# A minibinder against a TonB-dependent receptor plug domain protein

Our target is a TonB-dependent receptor plug domain-containing protein from Polynucleobacter, possibly just one domain of it: MLIKRSYLPLCLFFALPPLLAQGAEPLQFDCHRTERGYSEDYVLVVVPASKTQLKPKVYVDGRDLDQSDAGGHQEVKSVVVTSPSILIAIDAKFDPETVEGVFYSAGTAATQITLNRTNGVLKKIETIKGGILGATVGEGTKTYEEQCSPSKLN

We start from this 86-residue minibinder: SDEELRKELREKIKKMDPDEVKDFIRELIKESPTPKPVILFAIMVAAVVNGADPDIVRELLKESGNPNPEKLFKRIISLRDWYRKR

The two are predicted to dock like this:
């Protein structure tokens, strides 16, 4: 009689916590960036790869960063989540296009994001080569620093 | 060169408040000769990337005499979205 009562509750409690703590849980952050004359709050959601989600996902204000439009394609190449940090690599490619009679070659934008989970500092290293973005916002490598804090997933 | 001019104007726009950007671009459109379309396009993209109100850019495209301002406006905004919201 004592054995049935003790085993049933304890087995259920011990089995649940390990399964719930398994990686691949989405992580959410409230982030703030400031530029001259402009500031922006946004929500970053990071979903690492797992057995049930083979491709990592990153969302900004609910927008999937794996995206395409008429002129290009962006892909999240990797997401690495560790206790102190989150590393995100994003590649974008822009097709050649003509706008107002001006030809723009193919181009690329590569973004490396490092989020320090201990202090909330998010660093972006962005390299733009050629294409319509290179001609408009400029080529080269730029570094940005933002502040993020973890928040409840909604 | 056009590349050097785009770079100089882009850097100037980054230092302006968004409200100043409107008057700056309007003056450029009215210059004689008016800057090349490639210059004005790059400057308008730089403006929205740095926080200028999109409606200002739409009006400036009409003032510049663009034959299809809505089509160009949509492309400018899509470039801003690609750049800022990545």
């Amino acid at each position: 009689m004592l054995i049935k009562r003790s085993y049933l509750p304890l087995c259920l409690f011990f089995a649940l916590p390990p399964l719930l703590a398994q990686g691949a849980e989405p992580l959410q952050f409230d982030c703030h960036r400031t530029e001259r004359g402009y500031s922006e709050d946004y929500v970053l959601v990071v979903v690492p790869a797992s057995k049930t989600q083979l491709k990592p996902k990153v969302y900004v204000d609910g927008r999937d960063l794996d995206q395409s439009d008429a002129g290009g394609h962006q892909e999240v190449k990797s997401v690495v989540v560790t206790s102190p940090s989150i590393l995100i690599a994003i590649d974008a490619k822009f097709d050649p296009e003509t706008v107002e009679g001006v030809f723009y070659s193919a181009g690329t934008a590569a973004t490396q994001i490092t989020l320090n989970r201990t202090n909330g500092v998010l660093k972006k290293i962005e390299t733009i080569k050629g294409g319509i973005l290179g001609a408009t916002v400029g080529e080269g490598t730029k570094t940005y620093e933002e502040q993020c804090s973890p928040s409840k997933l909604n | 060169s056009d590349e050097e001019l785009r770079k100089e104007l882009r850097e100037k726009i980054k230092k302006m408040d968004p409200d100043e950007v409107k008057d700056f671009i309007r003056e450029l459109i009215k210059e004689s000769p008016t800057p090349k379309p490639v210059i004005l396009f790059a400057i308008m993209v730089a403006a929205v990337v740095n926080g200028a109100d999109p409606d200002i850019v739409r009006e400036l495209l009409k003032e510049s005499g663009n034959p299809n301002p809505e089509k160009l406006f949509k492309r400018i905004i899509s470039l801003r979205d690609w750049y800022r919201k990545r």

The target offers a largely nonpolar helical stretch from Ile132 to Val137, a neighbouring patch around Val99, Glu100 and Tyr104, and strands rich in charged and aromatic residues. The binder meets these mainly with helix 3, helix 5 and its C-terminal tail.

Every structure and binding outcome here is a computer prediction, with nothing measured. Mutated residues are always the binder's, and the partners they touch are the target's.

## Helix 3 and the tail

We begin with Asp17 to Asn and Val38 to Gly. Asp17, in a loop, has no lasting target contact, while Val38, in helix 3, rests against Val102. In the model, the pair appears to improve binding, so we keep both. Gly38 only grazes the target, but the binder's Pro37 and Phe41 now reach Glu100. Removing bulk may let the helix settle closer, though neither mutation is tested alone.

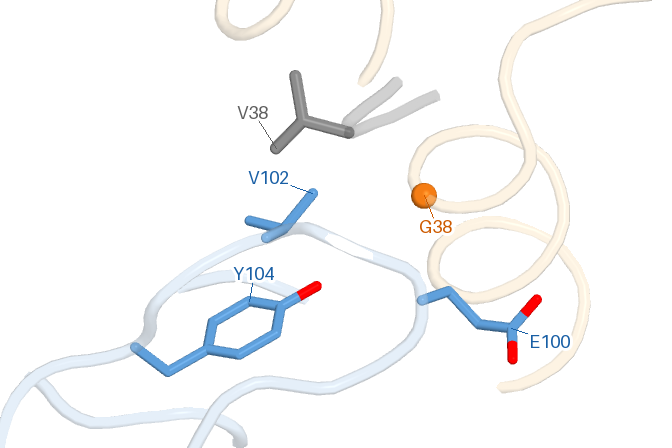
Val38 to Gly near the target's Glu100, Val102 and Tyr104, with the old side chain gray, the new one orange and target residues blue. Throughout, dashed lines are the polar contacts of just the one model drawn; the text follows the consensus of the predictions, so the two can differ.

In the tail, we try Arg84 to Ala and Arg86 to Glu. Both arginines form salt bridges with Glu40, and Arg84 also hydrogen-bonds to the target's Tyr38. This variant behaves as a compromised binder in the prediction. Both bridges vanish, and Glu86 puts a negative charge beside Glu40, a plausible source of repulsion.

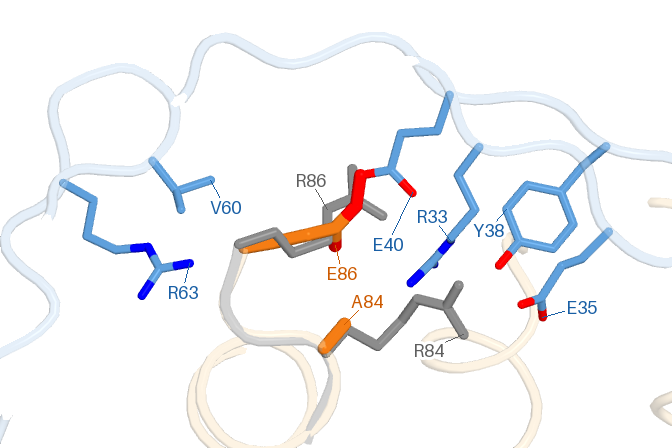
Arg84 to Ala and Arg86 to Glu near the target's Arg33, Tyr38, Glu40 and Arg63.

Staying in the tail, take Tyr83 to Phe with Lys85 to Tyr. Tyr83 lies against Ile128 and Val137 and hydrogen-bonds to Tyr144; Lys85 touches Gln74, Ile90 and Thr111 and pairs with Glu126. The variant is expected to bind about as well as the best design so far, which stays. Phe83 keeps most of the packing, while Tyr85 makes only a backbone hydrogen bond to Arg63. The contacts don't explain why these losses cost so little.

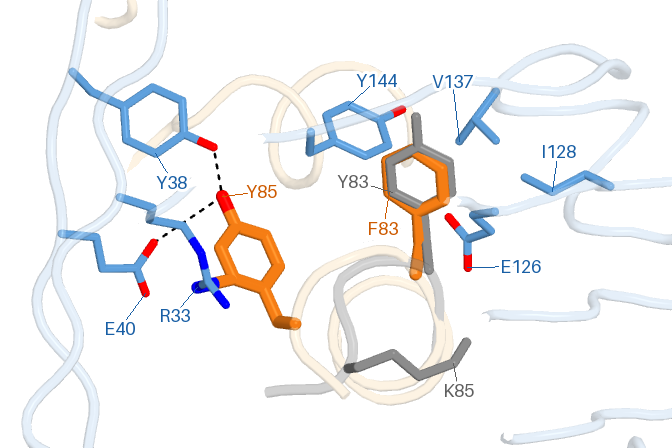
Tyr83 to Phe and Lys85 to Tyr, with the target's Glu126, Ile128, Val137 and Tyr144.

Now we combine Asn66 to Tyr with Lys85 to Glu. Asn66, in a loop, hydrogen-bonds to Glu100, and Lys85 has its bridge to Glu126. Predicted binding is likely worse. Tyr66 merely leans on Glu100, and Glu85 finds Arg63 but sits near Glu40. The lost hydrogen bond or another acid beside Glu40 could be responsible.

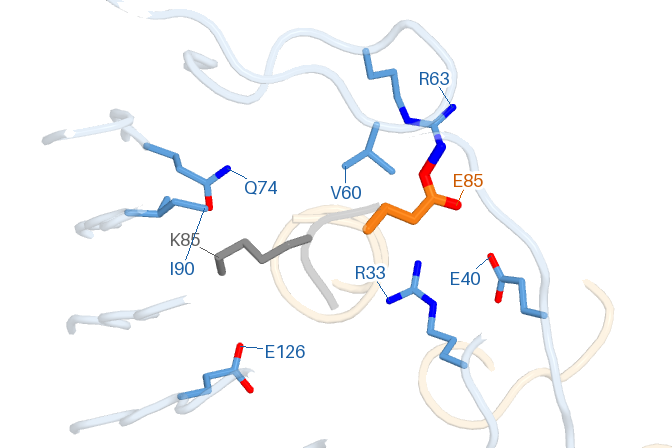
Lys85 to Glu among the target's Glu40, Val60, Arg63 and Glu126.

## Helix 5 and its neighbours

Next come Lys14 to Glu and Trp82 to Met. Lys14, in helix 1, makes a backbone hydrogen bond to Arg36, and Trp82, in helix 5, spreads over Gln67, Asp69, Gly72, His73, Ala92 and Phe94. Together they appear to strengthen modelled binding, and both go forward. Glu14 hardly reaches the target. Met82 fits against Gln67, Gln74 and Phe94, and the binder's Arg84 shifts toward Glu126 and Tyr144. A slimmer, flexible side chain may let the tail seat better, though the credit could belong to either mutation.

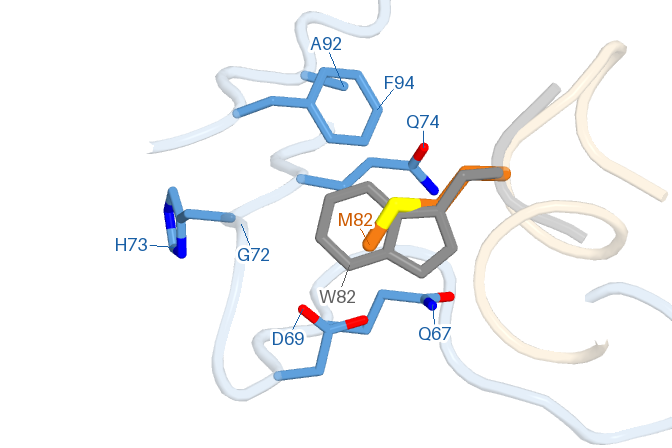
Trp82 to Met beside the target's Gln67, Asp69, Gln74 and Phe94.

What about Arg84 to Lys alone? The arginine now bridges to Glu35 and Glu146 and lies against Tyr144. Computationally, the variant behaves as an equivalent binder, so we retain arginine. Lysine loses Glu146 but keeps Glu35, Tyr144 and the backbone hydrogen bonds, suggesting that either long, positive side chain serves.

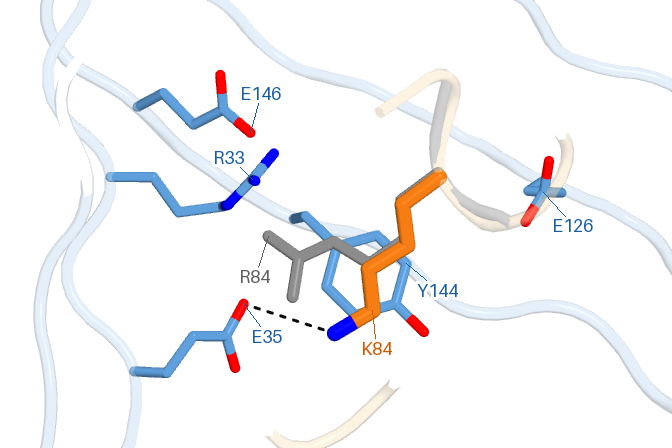
Arg84 to Lys near the target's Glu35, Tyr144 and Glu146.

We then make Arg10 to Ile and Arg75 to Ile. Arg10, in helix 1, touches Val137, while Arg75, in helix 5, forms salt bridges with Asp69 and Glu97. By prediction, this variant should bind far less tightly. The model cannot place it reliably, so we have no new contacts to read. Putting a nonpolar group between two acids is one possible cause.

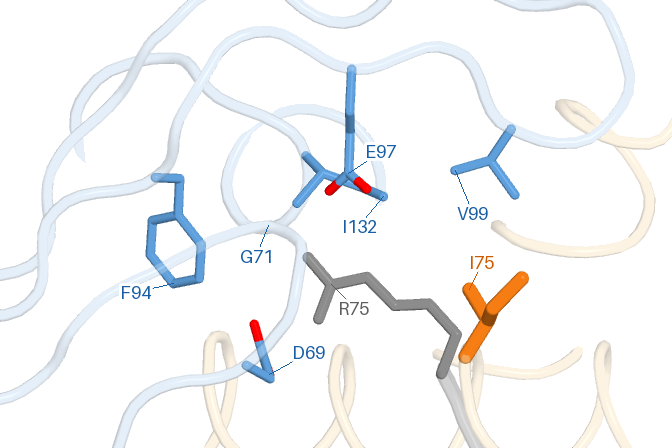
Arg75 to Ile, laid onto the earlier design's pose, near the target's Asp69 and Glu97.

Another pairing is Arg10 to Gln with Leu79 to Phe. Arg10 contacts Val137, and Leu79, in helix 5, sits against Ile132. The computed binding is much worse. Gln10 hydrogen-bonds to the backbone of Thr136 and Phe79 reaches Phe94, yet the binder's Arg75 loses Asp69. The larger ring may disturb the seating of helix 5.

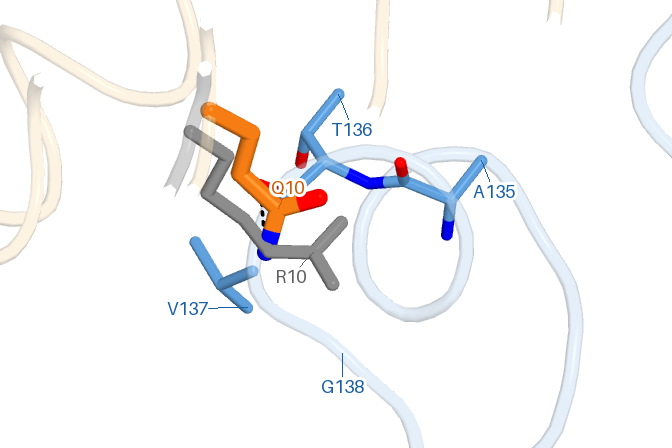
Arg10 to Gln beside the target's Thr136 and Val137.

Consider Arg75 to His with Lys85 to Leu, replacing the partners of Asp69 and Glu97 at one site and Glu126 at the other. These appear to have little effect on predicted binding, and we leave them behind. His75 hydrogen-bonds to Glu97, while Leu85 nestles against Ile90, Thr111 and Ile113. Hydrogen bonding and nonpolar packing may compensate for the missing salt bridges.

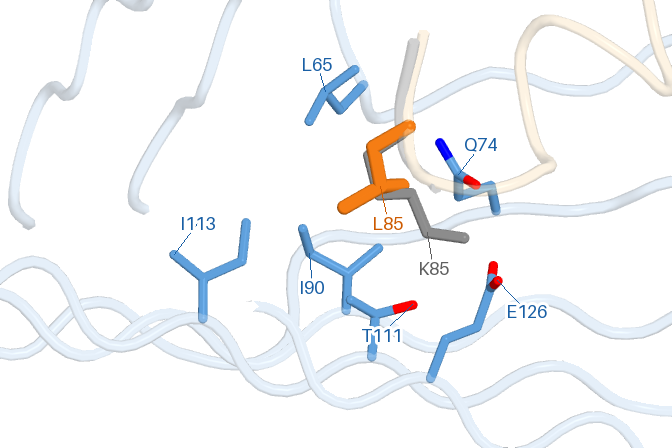
Lys85 to Leu near the target's Ile90, Thr111, Ile113 and Glu126.

Leu79 to Ile changes only the shape of the side chain against Ile132. The variant behaves as a weaker binder in the model. Ile79 still touches Ile132, but the binder's Met82 loses Gln67 and Gln74. Branching next to the backbone probably shifts the end of the helix.

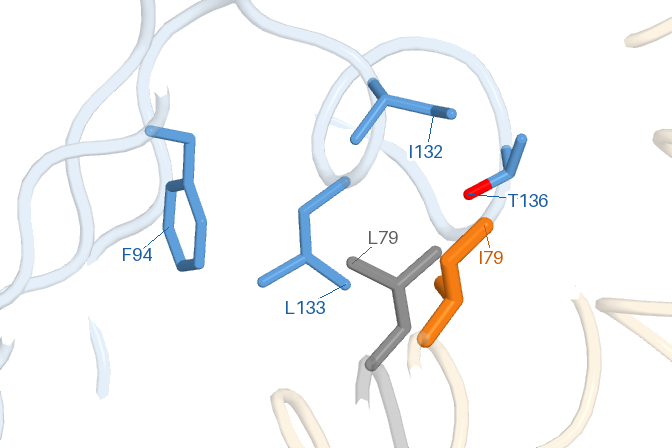
Leu79 to Ile beside the target's Phe94 and Ile132.

## Around the target's Tyr38

Asn50 to Pro alters a helix 3 residue that just brushes Tyr38. We expect this variant to bind less tightly. Pro50 gains packing on Glu35 and Tyr38, but farther along the helix, the binder's Phe41 loses Val99 and Glu100. Proline lacks a backbone NH and may distort the helix.

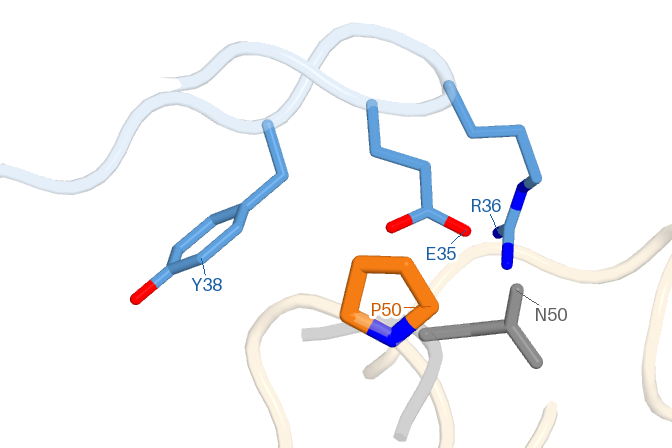
Asn50 to Pro near the target's Glu35, Arg36 and Tyr38.

Next, Gly51 to Gln accompanies Tyr83 to Phe. Gly51, in a loop, skims Tyr38, and Tyr83 hydrogen-bonds to Tyr144. Modelled binding is likely poorer. Gln51 now rests on Tyr38, and Phe83 keeps its nonpolar contacts without the hydrogen bond. Since Phe83 was tolerated in another pair, losing glycine's backbone freedom is a reasonable suspect, but unproven.

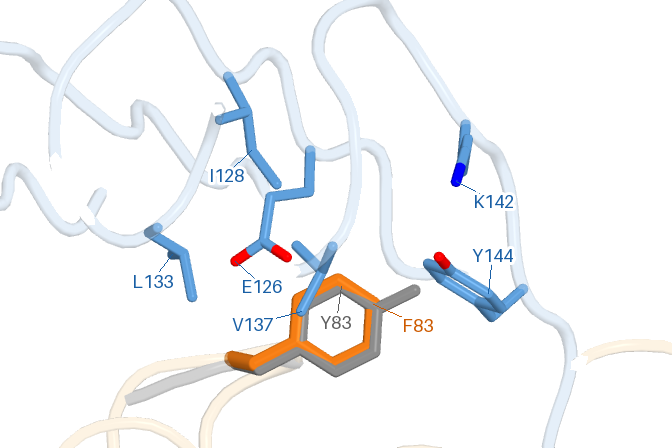
Tyr83 to Phe among the target's Ile128, Leu133, Val137 and Tyr144.

## Along the face of helix 3

We turn to Val49 to Leu with Arg75 to Gln. Val49, in helix 3, presses on Val137 and makes a backbone hydrogen bond to the target's Tyr38; Arg75 holds Asp69 and Glu97. The pair appears to impair binding in the model. The binder shifts position, and both new residues make only glancing contact. Two anchors seem to loosen at once.

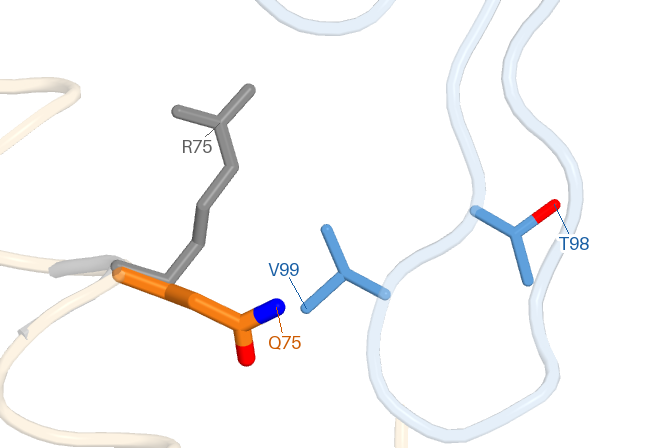
Arg75 to Gln, with the old binder laid onto the new pose, near the target's Thr98 and Val99.

Now take Met16 to Gln and Val45 to His. Met16, in a loop, scarcely touches Arg36, while Val45 sits on Thr136. The prediction shows a severely compromised binder. Gln16 has no stable contact, His45 only skirts the target's helix, and the binder's Pro37 and Phe41 lose Glu100. A bulky polar ring probably fits this spot poorly, though Met16 may also support the binder's fold.

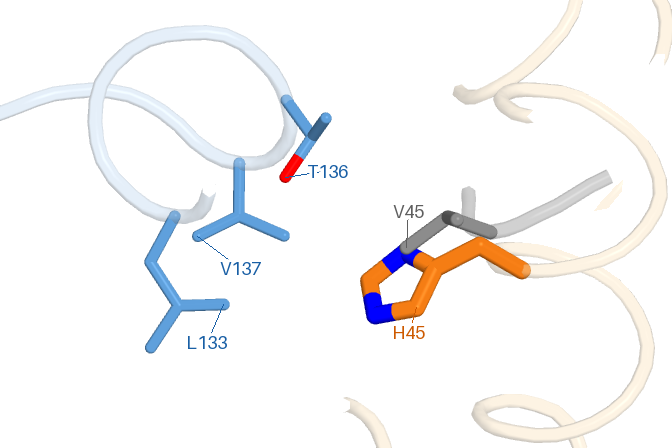
Val45 to His near the target's Leu133, Thr136 and Val137.

Val49 to Gln tests the residue against Val137 by itself. The variant should bind less tightly, according to the model. Gln49 still touches Val137, but the backbone hydrogen bond to the target's Tyr38 goes, as does the bond from the binder's Ser78 to Asp69. A longer side chain seems to displace the binder.

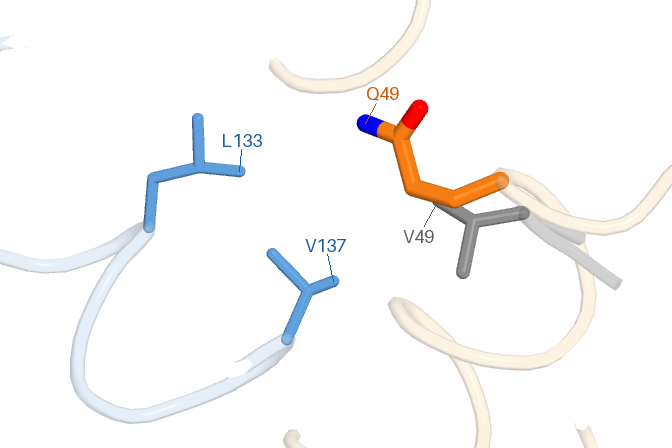
Val49 to Gln beside the target's Leu133 and Val137.

Then we try Arg10 to Tyr and Gly38 to Tyr. Arg10 lies on Val137, and Gly38 grazes Glu100, Val102 and Tyr104. Predicted binding is about equal, so the best design so far stands. The new tyrosines rest on Val137 and Val102, respectively, and helix 3 trades contact with Glu100 for Thr136. Position 38 can therefore accept bulk, at least in this pairing.

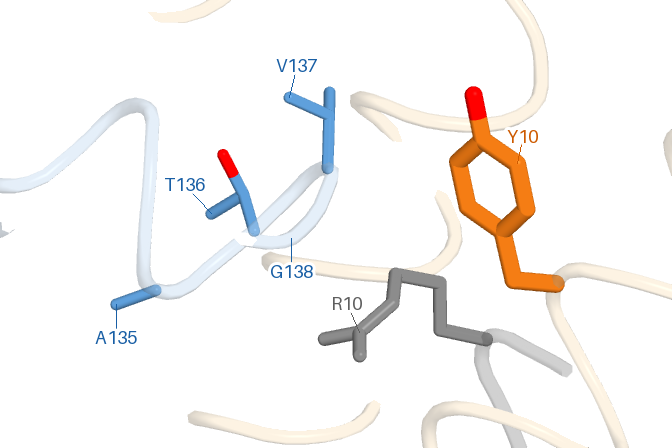
Arg10 to Tyr near the target's Thr136, Val137 and Gly138.

Ala42 to Lys comes with Val49 to Leu. Ala42 lightly touches Thr136, and Val49 sits on Val137. These appear to impair computed binding severely. Both new side chains reach those same partners, but the backbone bond to the target's Tyr38 disappears, and the binder's Pro37 and Phe41 leave Glu100. The added bulk probably pushes helix 3 out of place.

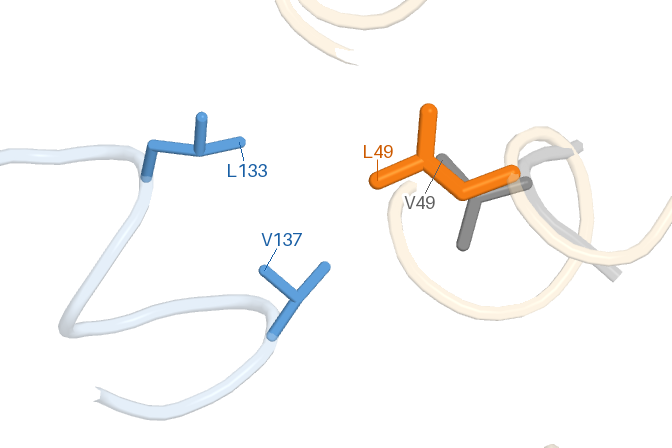
Val49 to Leu beside the target's Leu133 and Val137.

Phe41 to His changes the helix 3 ring that lies against Val99, Glu100, Tyr104 and Ile132. This variant behaves as an improved binder in the prediction, and we keep it. His41 packs against Val99, Val102 and Tyr104 and adds hydrogen bonds to Glu100 and Tyr104. Histidine likely suits this partly polar patch because it offers both a flat ring and hydrogen-bonding nitrogens.

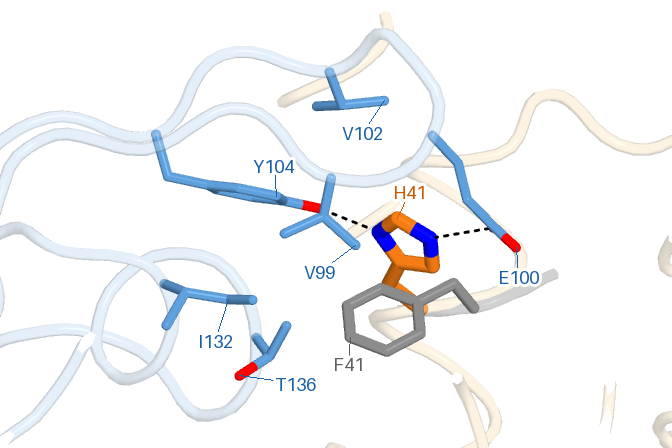
Phe41 to His among the target's Val99, Glu100, Val102 and Tyr104.

## What this target wants

The best design overall carries Lys14 to Glu, Asp17 to Asn, Val38 to Gly, Phe41 to His and Trp82 to Met. It has a confidently modelled interface and is predicted to bind far better than the start: SDEELRKELREKIEKMNPDEVKDFIRELIKESPTPKPGILHAIMVAAVVNGADPDIVRELLKESGNPNPEKLFKRIISLRDMYRKR

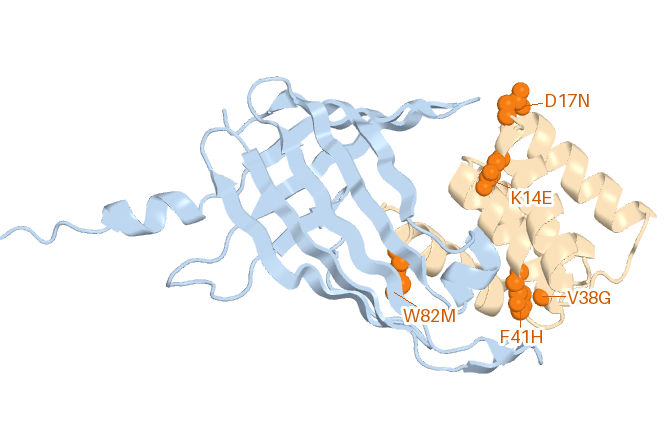
The final complex, with the target pale blue, the binder pale orange and side chains that differ from the start as orange spheres.

On the binder's helix 3, the predictions favor histidine at 41, bonding to the target's Glu100 and Tyr104, and compact residues at 42, 45 and 49 against its Thr136 and Val137. On helix 5, they favor leucine at 79 against Ile132, methionine at 82 against Phe94, and arginine or perhaps histidine at 75 to engage Glu97.

In the tail, they favor an aromatic ring at 83 and positive charge at 84 and 86, facing the target's Glu35 and Glu40. Position 85 is more forgiving, with lysine, leucine and tyrosine all appearing in comparable designs.

They argue against acids near the target's Glu40, proline at binder position 50, isoleucine at 79, and longer side chains facing the target's helix from positions 42, 45 and 49. Much of this evidence comes from paired mutations, so the firmest predicted lessons are those tested singly, at 41, 49, 50, 79 and 84.